The binder covered a surface of an ANTAR domain-containing protein from Nakamurella endophytica, made up of β-strands, their neighbouring loops and an adjoining helical face.

Target sequence: MRSMLSFRIRQNKPREGAALNFYATRTGVFDDRSVATGSLFAACTAMALRVDELQGRVVHLERALQSNRQIGTALGILMARELYTEEHAFDLLREASQRLNRKLADIADEVTVTGLLPHFDRPQH

Starting minibinder, 93 residues: SKEEREEALNSFLRFVEKGATEEQAEILFEFIKELVENEIYVLLIIIVERDKKGKIRYRIIHAFLPPPEPPSEEEIEDWLNEQFPVYEEEEEE

The predicted pose of the binder on its target:
Amino acid sequence: MRSMLSFRIRQNKPREGAALNFYATRTGVFDDRSVATGSLFAACTAMALRVDELQGRVVHLERALQSNRQIGTALGILMARELYTEEHAFDLLREASQRLNRKLADIADEVTVTGLLPHFDRPQH
Amino acid sequence: SKEEREEALNSFLRFVEKGATEEQAEILFEFIKELVENEIYVLLIIIVERDKKGKIRYRIIHAFLPPPEPPSEEEIEDWLNEQFPVYEEEEEE
């Protein structure tokens, strides 16, 4: 490790924090512009962690309310076909539900019947 | 590989964009291209805790662009101990 640029991005609760680190194998790679842009990354990352935490709480509640065999079957199919983790497979179901404005159970039922996630558009860039 | 690194950078950008405006996202996208050109690696968002005895505990929650020769656990622990010093338990300032 030849140069490093680090940002402390979260301090919540006593003695808990989060950090974002950039590494380069060469010296002299980071300049004042890198610090400014990296600070923007750090701020956005801090907010993204907060968003991700809130979304994770929503997913957990949905699983608690939807201890439904259809959802579990759909997750199993997605994981088996696409090598997704369980969390990633659930995120895909939830995203499809939100984007298509359809109930999570209905998305899961379609995955169970067809073996495919309905109409899911990935960011191109 | 180079393609794997670009995909990981794009994944990192997608994560960070959750907390960014469109204008900020454009700036971050240009920075990502610069990172690729300069072989800059991004280690991860690390959650850091200290136990009751002040011992540091950490968990890596995202590994964006891990370097081909990643830092050792000892290097990470040394850095975390510097960034999150022990005896500040009474400090709520």

Structures and outcomes alike came from comparing computed models, and nothing was measured. Each variant was compared with the best design so far, called the parent.

## Variant 1: L43S and V48K

Both changes put polar side chains in place of hydrophobic ones on the binder's first strand. The starting design had no reliable placement on the target, so their contacts were unknown. The variant was predicted to bind worse and was dropped. It could not be placed either, leaving no contacts to explain the result.

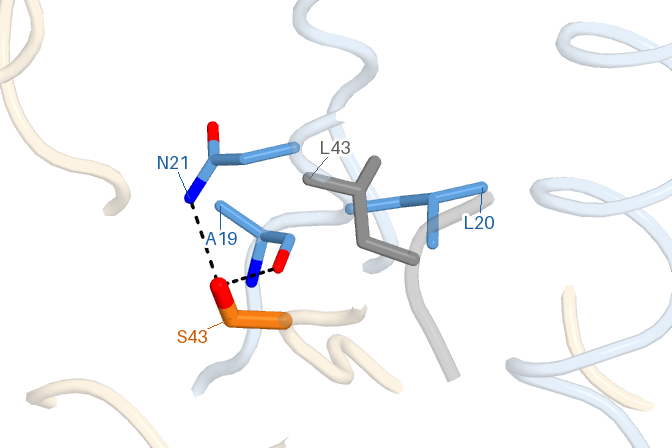
L43S near target A19, L20 and N21, with the old side chain gray, the new one orange and target residues blue. The close-ups each come from a single predicted structure, whose polar contacts are dashed; the discussion ignores those that don't recur across predictions.

## Variant 2: L28R and L44F

Two leucines with unknown contacts were replaced, by a charged arginine in the second helix and a bulkier phenylalanine in the first strand. Computed binding went down, and the parent stayed. The binder's position remained uncertain, and neither change could be singled out.

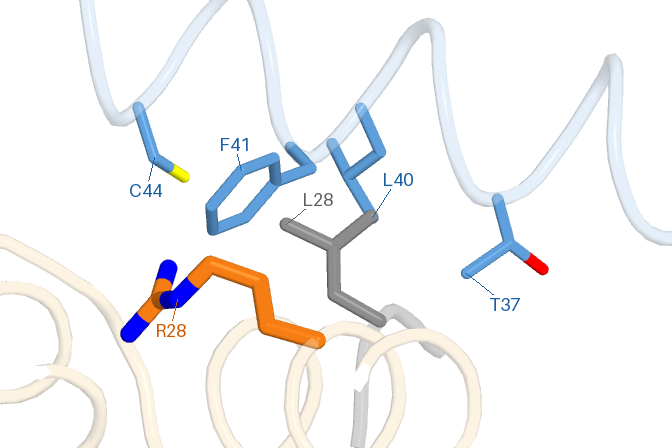
L28R with target T37, L40, F41 and C44.

## Variant 3: F31L and I47S

This pair removed an aromatic ring from the second helix and a branched hydrophobic side chain from the first strand, neither with known partners. The variant was less likely to bind, by the model, and was set aside. Again there was no dependable interface to interpret.

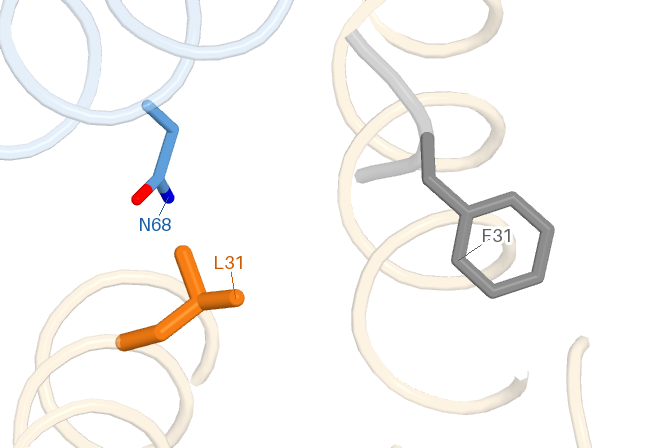
F31L with target N68.

## Variant 4: Q83L

Q83, in the binder's third helix and without assignable contacts, became leucine. The variant was predicted to bind better and became the parent. The binder now had a well-defined position, with L83 resting against target S6 and its backbone hydrogen-bonding to target R8. Glutamine could make the same backbone bond, so the gain probably came from leucine's nonpolar packing or its preference for helices.

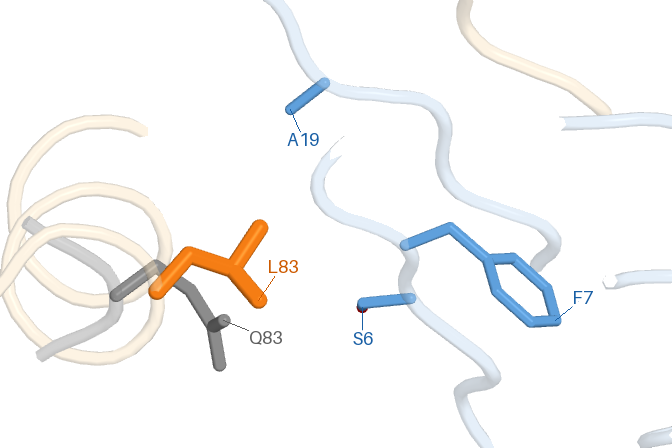
Q83L with target S6, F7 and A19.

## Variant 5: K18L

K18 in the binder's first helix lay against target A48 and formed a salt bridge with target D52. With leucine there, computed binding fell sharply, so lysine stayed. The variant could no longer be placed reliably. Leucine can imitate lysine's hydrocarbon stem but not its charge, which suggested that the salt bridge helped locate this helix.

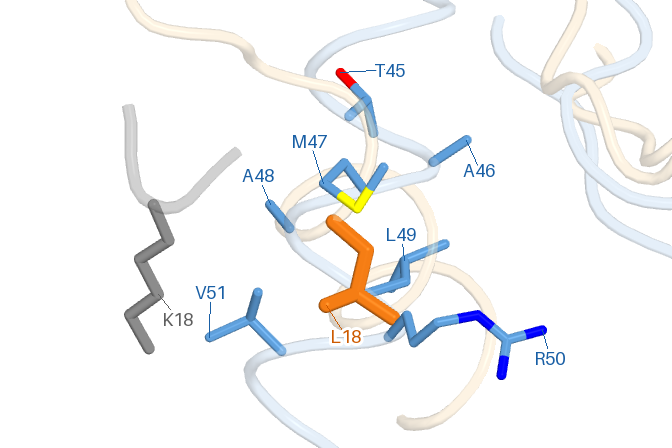
K18L with target residues T45 to V51, including A48.

## Variant 6: L43S, E49G and E69L

In the binder's first strand, L43 paired backbone to backbone with target N21, and E49 lay against target R15. The loop residue E69 had no consistent partner. The variant was expected to be a much weaker binder and was discarded. No clear interface remained. Serine and glycine may have loosened the strand, but the changes were not separated.

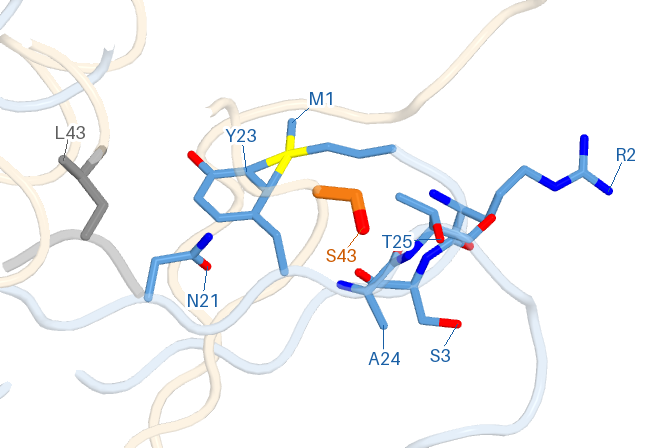
L43S with target residues including N21, Y23 and T25.

## Variant 7: F15I, L28Y and I45F

Binder F15, in the first helix, touched target A48, L49 and D52, while L28 sat against target L40, F41 and C44. The backbone of binder I45 paired with target A19. The variant was predicted to bind far worse and was not kept. Its placement became uncertain, perhaps because reshaping side chains in both helices and the strand spoiled their joint fit.

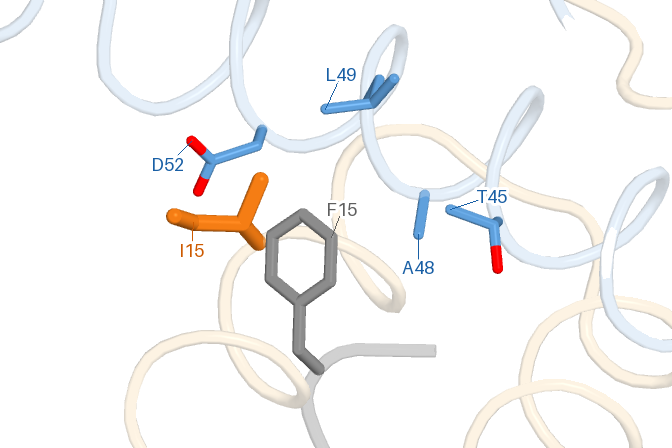
F15I with target T45, A48, L49 and D52.

## Variant 8: L43S and I45T

Small hydroxyl side chains replaced two first-strand residues whose backbones bonded to target N21 and A19. By the model, the variant was far less likely to bind, and the parent stayed. No settled binding position emerged. Serine and threonine can still form those backbone bonds, so the cost may have lain in strand stability or packing in this parent.

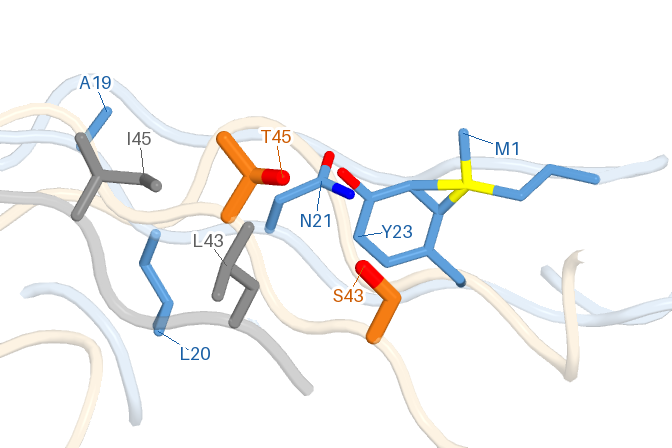
L43S and I45T with target A19, L20, N21 and Y23.

## Variant 9: L35F, I45T and I60T

L35 in the binder's second helix touched target F22, I45 paired with target A19, and I60 in the second strand had no steady contact. Computed binding went up, and all three changes were carried forward.

F35 reached target T37 and F41 as well as F22, while binder T45 kept the backbone bond. The binder shifted: its F12 met target F22 as F31 left it, I47 paired with target G17, and P71 met target Y23. The larger ring plausibly filled the space between the target's strand and helix, although its contribution was not isolated. I45T, also present in variant 8, was evidently tolerable in this combination.

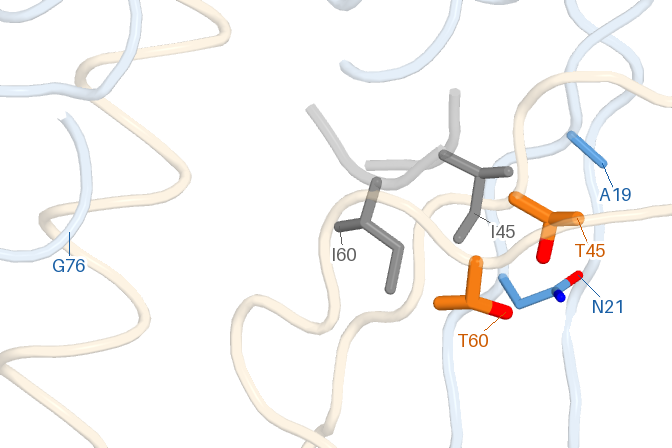
I45T and I60T with target A19, N21 and G76.

## Variant 10: Y41L and L43Y

These changes moved an aromatic ring along the binder's first strand. Y41 had both paired with and leaned on target Y23, and L43 had paired with target N21. The swap was predicted to be harmful and was dropped. Those contacts survived, and Y43 added packing against N21, but the binder shifted and its F12, P71 and W79 lost target F22, Y23 and M4, respectively. The wider losses apparently outweighed the local gain.

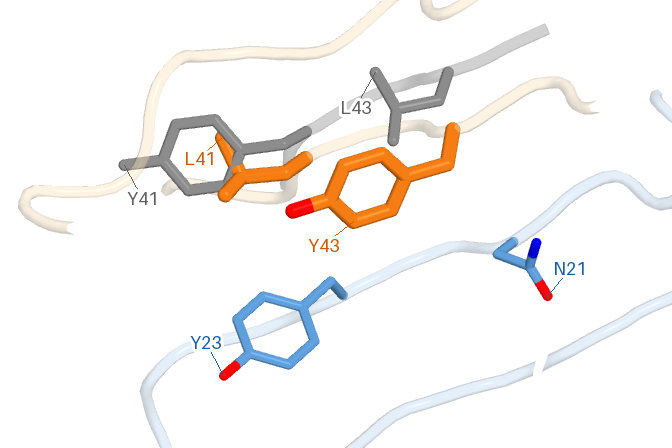
Y41L and L43Y with target N21 and Y23.

## Variant 11: E34F

E34 in the binder's second helix formed a salt bridge with target R33. The phenylalanine variant was expected to be a weaker binder, so glutamate stayed. The ring only grazed target V29 and S34, probably a poor return for a charge pair, even though binder E49 gained contact with target R15.

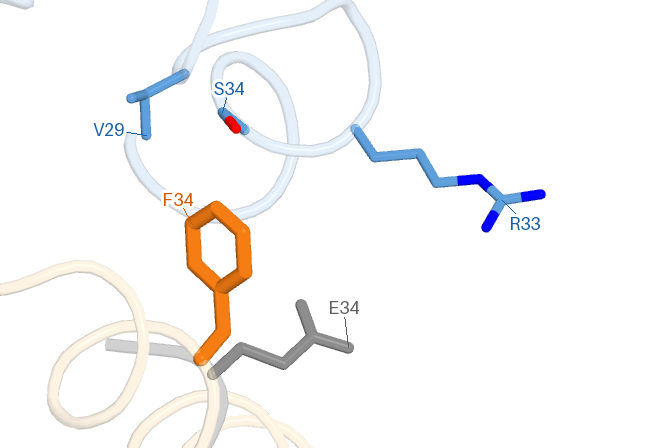
E34F with target V29, R33 and S34.

## Variant 12: L13M and I40M

L13 in the binder's first helix only brushed target F41, whereas I40, in the loop before the first strand, nestled against target F22, V29 and F30. Computed binding dropped steeply with the methionines, and the parent was retained. The interface became unreliable. A flexible chain may have filled that hydrophobic patch less well than branched isoleucine, though L13M could also have disturbed the binder's core.

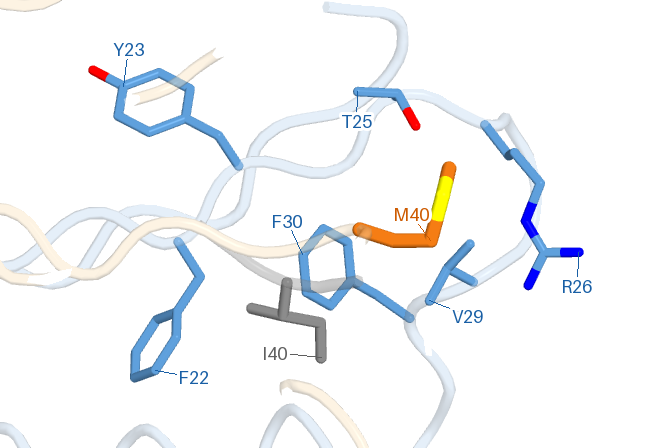
I40M with target residues including F22, V29 and F30.

## Variant 13: L28V and F31Y

Both residues sat in the binder's second helix, L28 against target L40, F41 and C44, and F31 against target T37 and F41. The variant was predicted to bind far worse and was discarded. Y31 kept the same partners, but the shorter V28 no longer reached C44, and binder F12 and V16 lost target F22 and F41, respectively. Looser hydrophobic packing was a likely cause, possibly compounded by burying tyrosine's hydroxyl.

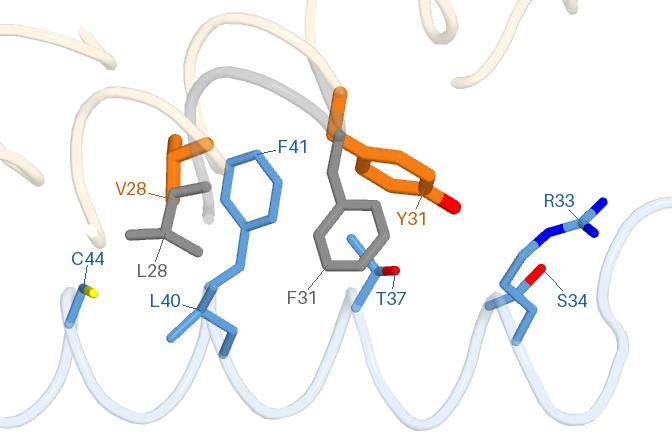
L28V and F31Y with target T37, L40, F41 and C44.

## Variant 14: N38E and W79N

N38, at the end of the binder's second helix, made only glancing contact with target R26 and V29. W79 in the third helix covered target M4, A19 and N21. The variant was more likely to bind, by the model, and became the parent.

E38 formed a salt bridge and a backbone hydrogen bond with target R26, and N79 hydrogen-bonded to target S6 and N21. Binder I47 and L83 also settled against target G17 and A19. Matching polar groups seemed to more than repay the loss of a large ring, though either change could have driven the gain.

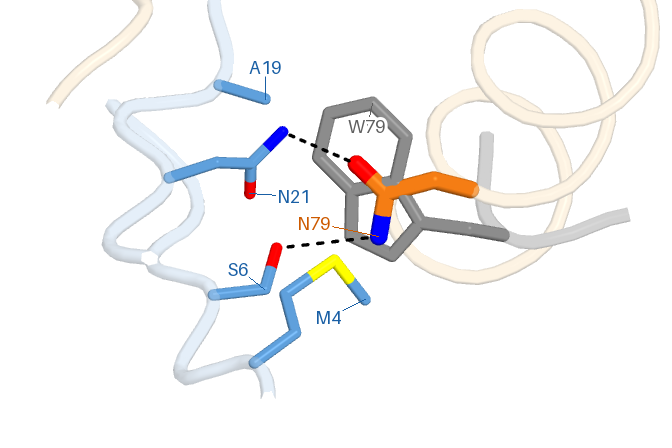
W79N with target M4, S6, A19 and N21.

## Variant 15: L43S and A63F

In this parent, L43 paired with target N21 and also touched target Y23, while A63 in the second strand had no regular partner. The variant was expected to be a stronger binder, and both changes were kept.

S43 preserved those contacts and added a hydrogen bond to Y23, against which F63 now packed. The backbone of binder P70 bonded to target R2, while L83 left target A19. Every earlier variant containing L43S had been predicted to bind worse. Here serine may have made room for the new ring, but the parent had also changed, and neither change was tested alone.

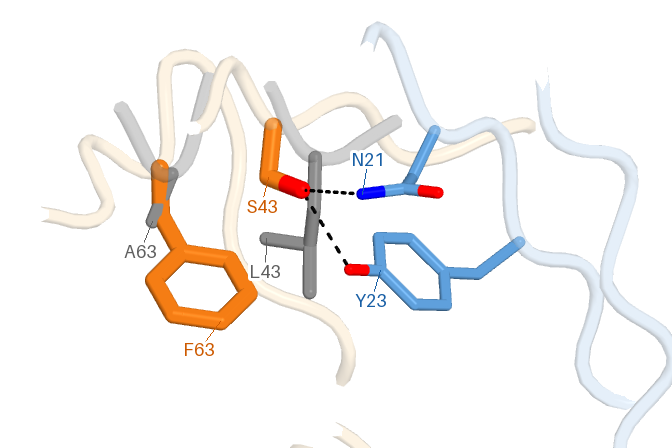
L43S and A63F with target N21 and Y23.

## Variant 16: F84W

F84, in the loop after the binder's third helix, lay against target R8, G17 and A18. Tryptophan was predicted to be harmful and was not adopted. It kept those partners and reached target A19, and binder I40 gained target V29. However, binder F12, I47 and P67 lost their packing against target F22, G17 and Y23, respectively, suggesting that the larger ring strained the fit elsewhere.

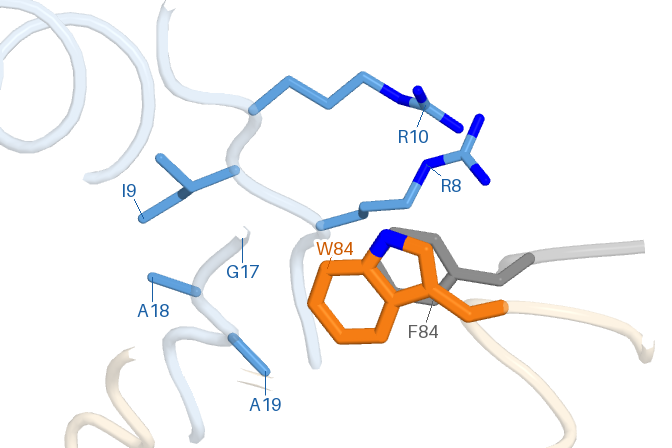
F84W with target residues including R8, G17, A18 and A19.

## The final design and the target's preferences

The best design was variant 15, predicted to bind far better than the start. It carried L35F, N38E, L43S, I45T, I60T, A63F, W79N and Q83L.

Final sequence: SKEEREEALNSFLRFVEKGATEEQAEILFEFIKEFVEEEIYVSLTIIVERDKKGKIRYRTIHFFLPPPEPPSEEEIEDNLNELFPVYEEEEEE

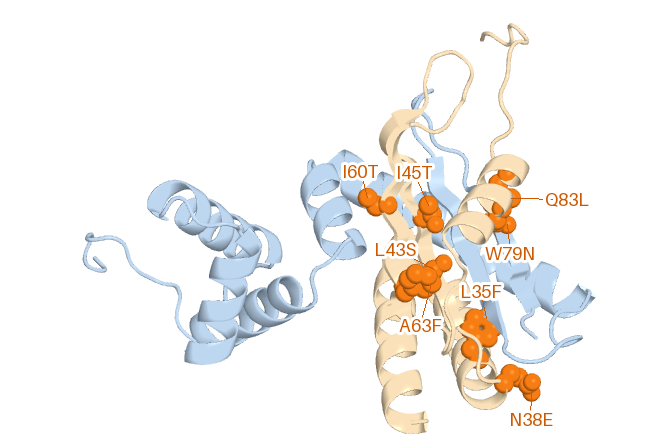
The final complex, with the target pale blue, the binder pale orange and side chains that differ from the start as orange spheres.

The predictions favored a binder that extended the target's sheet, pairing the backbones of positions 41, 43, 45 and 47 with target Y23, N21, A19 and G17. Small polar side chains at 43 and 45 suited only some combinations. Target Y23 was surrounded by the binder's aromatic Y41 and F63, the S43 hydroxyl and loop prolines.

Beside the strand, the models favored closely fitted hydrophobic side chains. Binder F12, F15, V16, L28, F31, F35 and I40 covered the patch running from target F22 and F30 across F41 and C44 to L49. At the rim they favored complementary charges, with K18 opposite target D52, E38 opposite target R26, and glutamate at 34 near target R33. Polar N79 and nonpolar L83 and F84 suited the surface around target S6 and R8.

The predictions argued against trading the charges at binder 18 or 34 for hydrophobic groups, enlarging F84, or moving the tyrosine from 41 to 43. Variants that disturbed binder F15, L28, F31 or I40 were also predicted to bind worse, although these changes always came with others.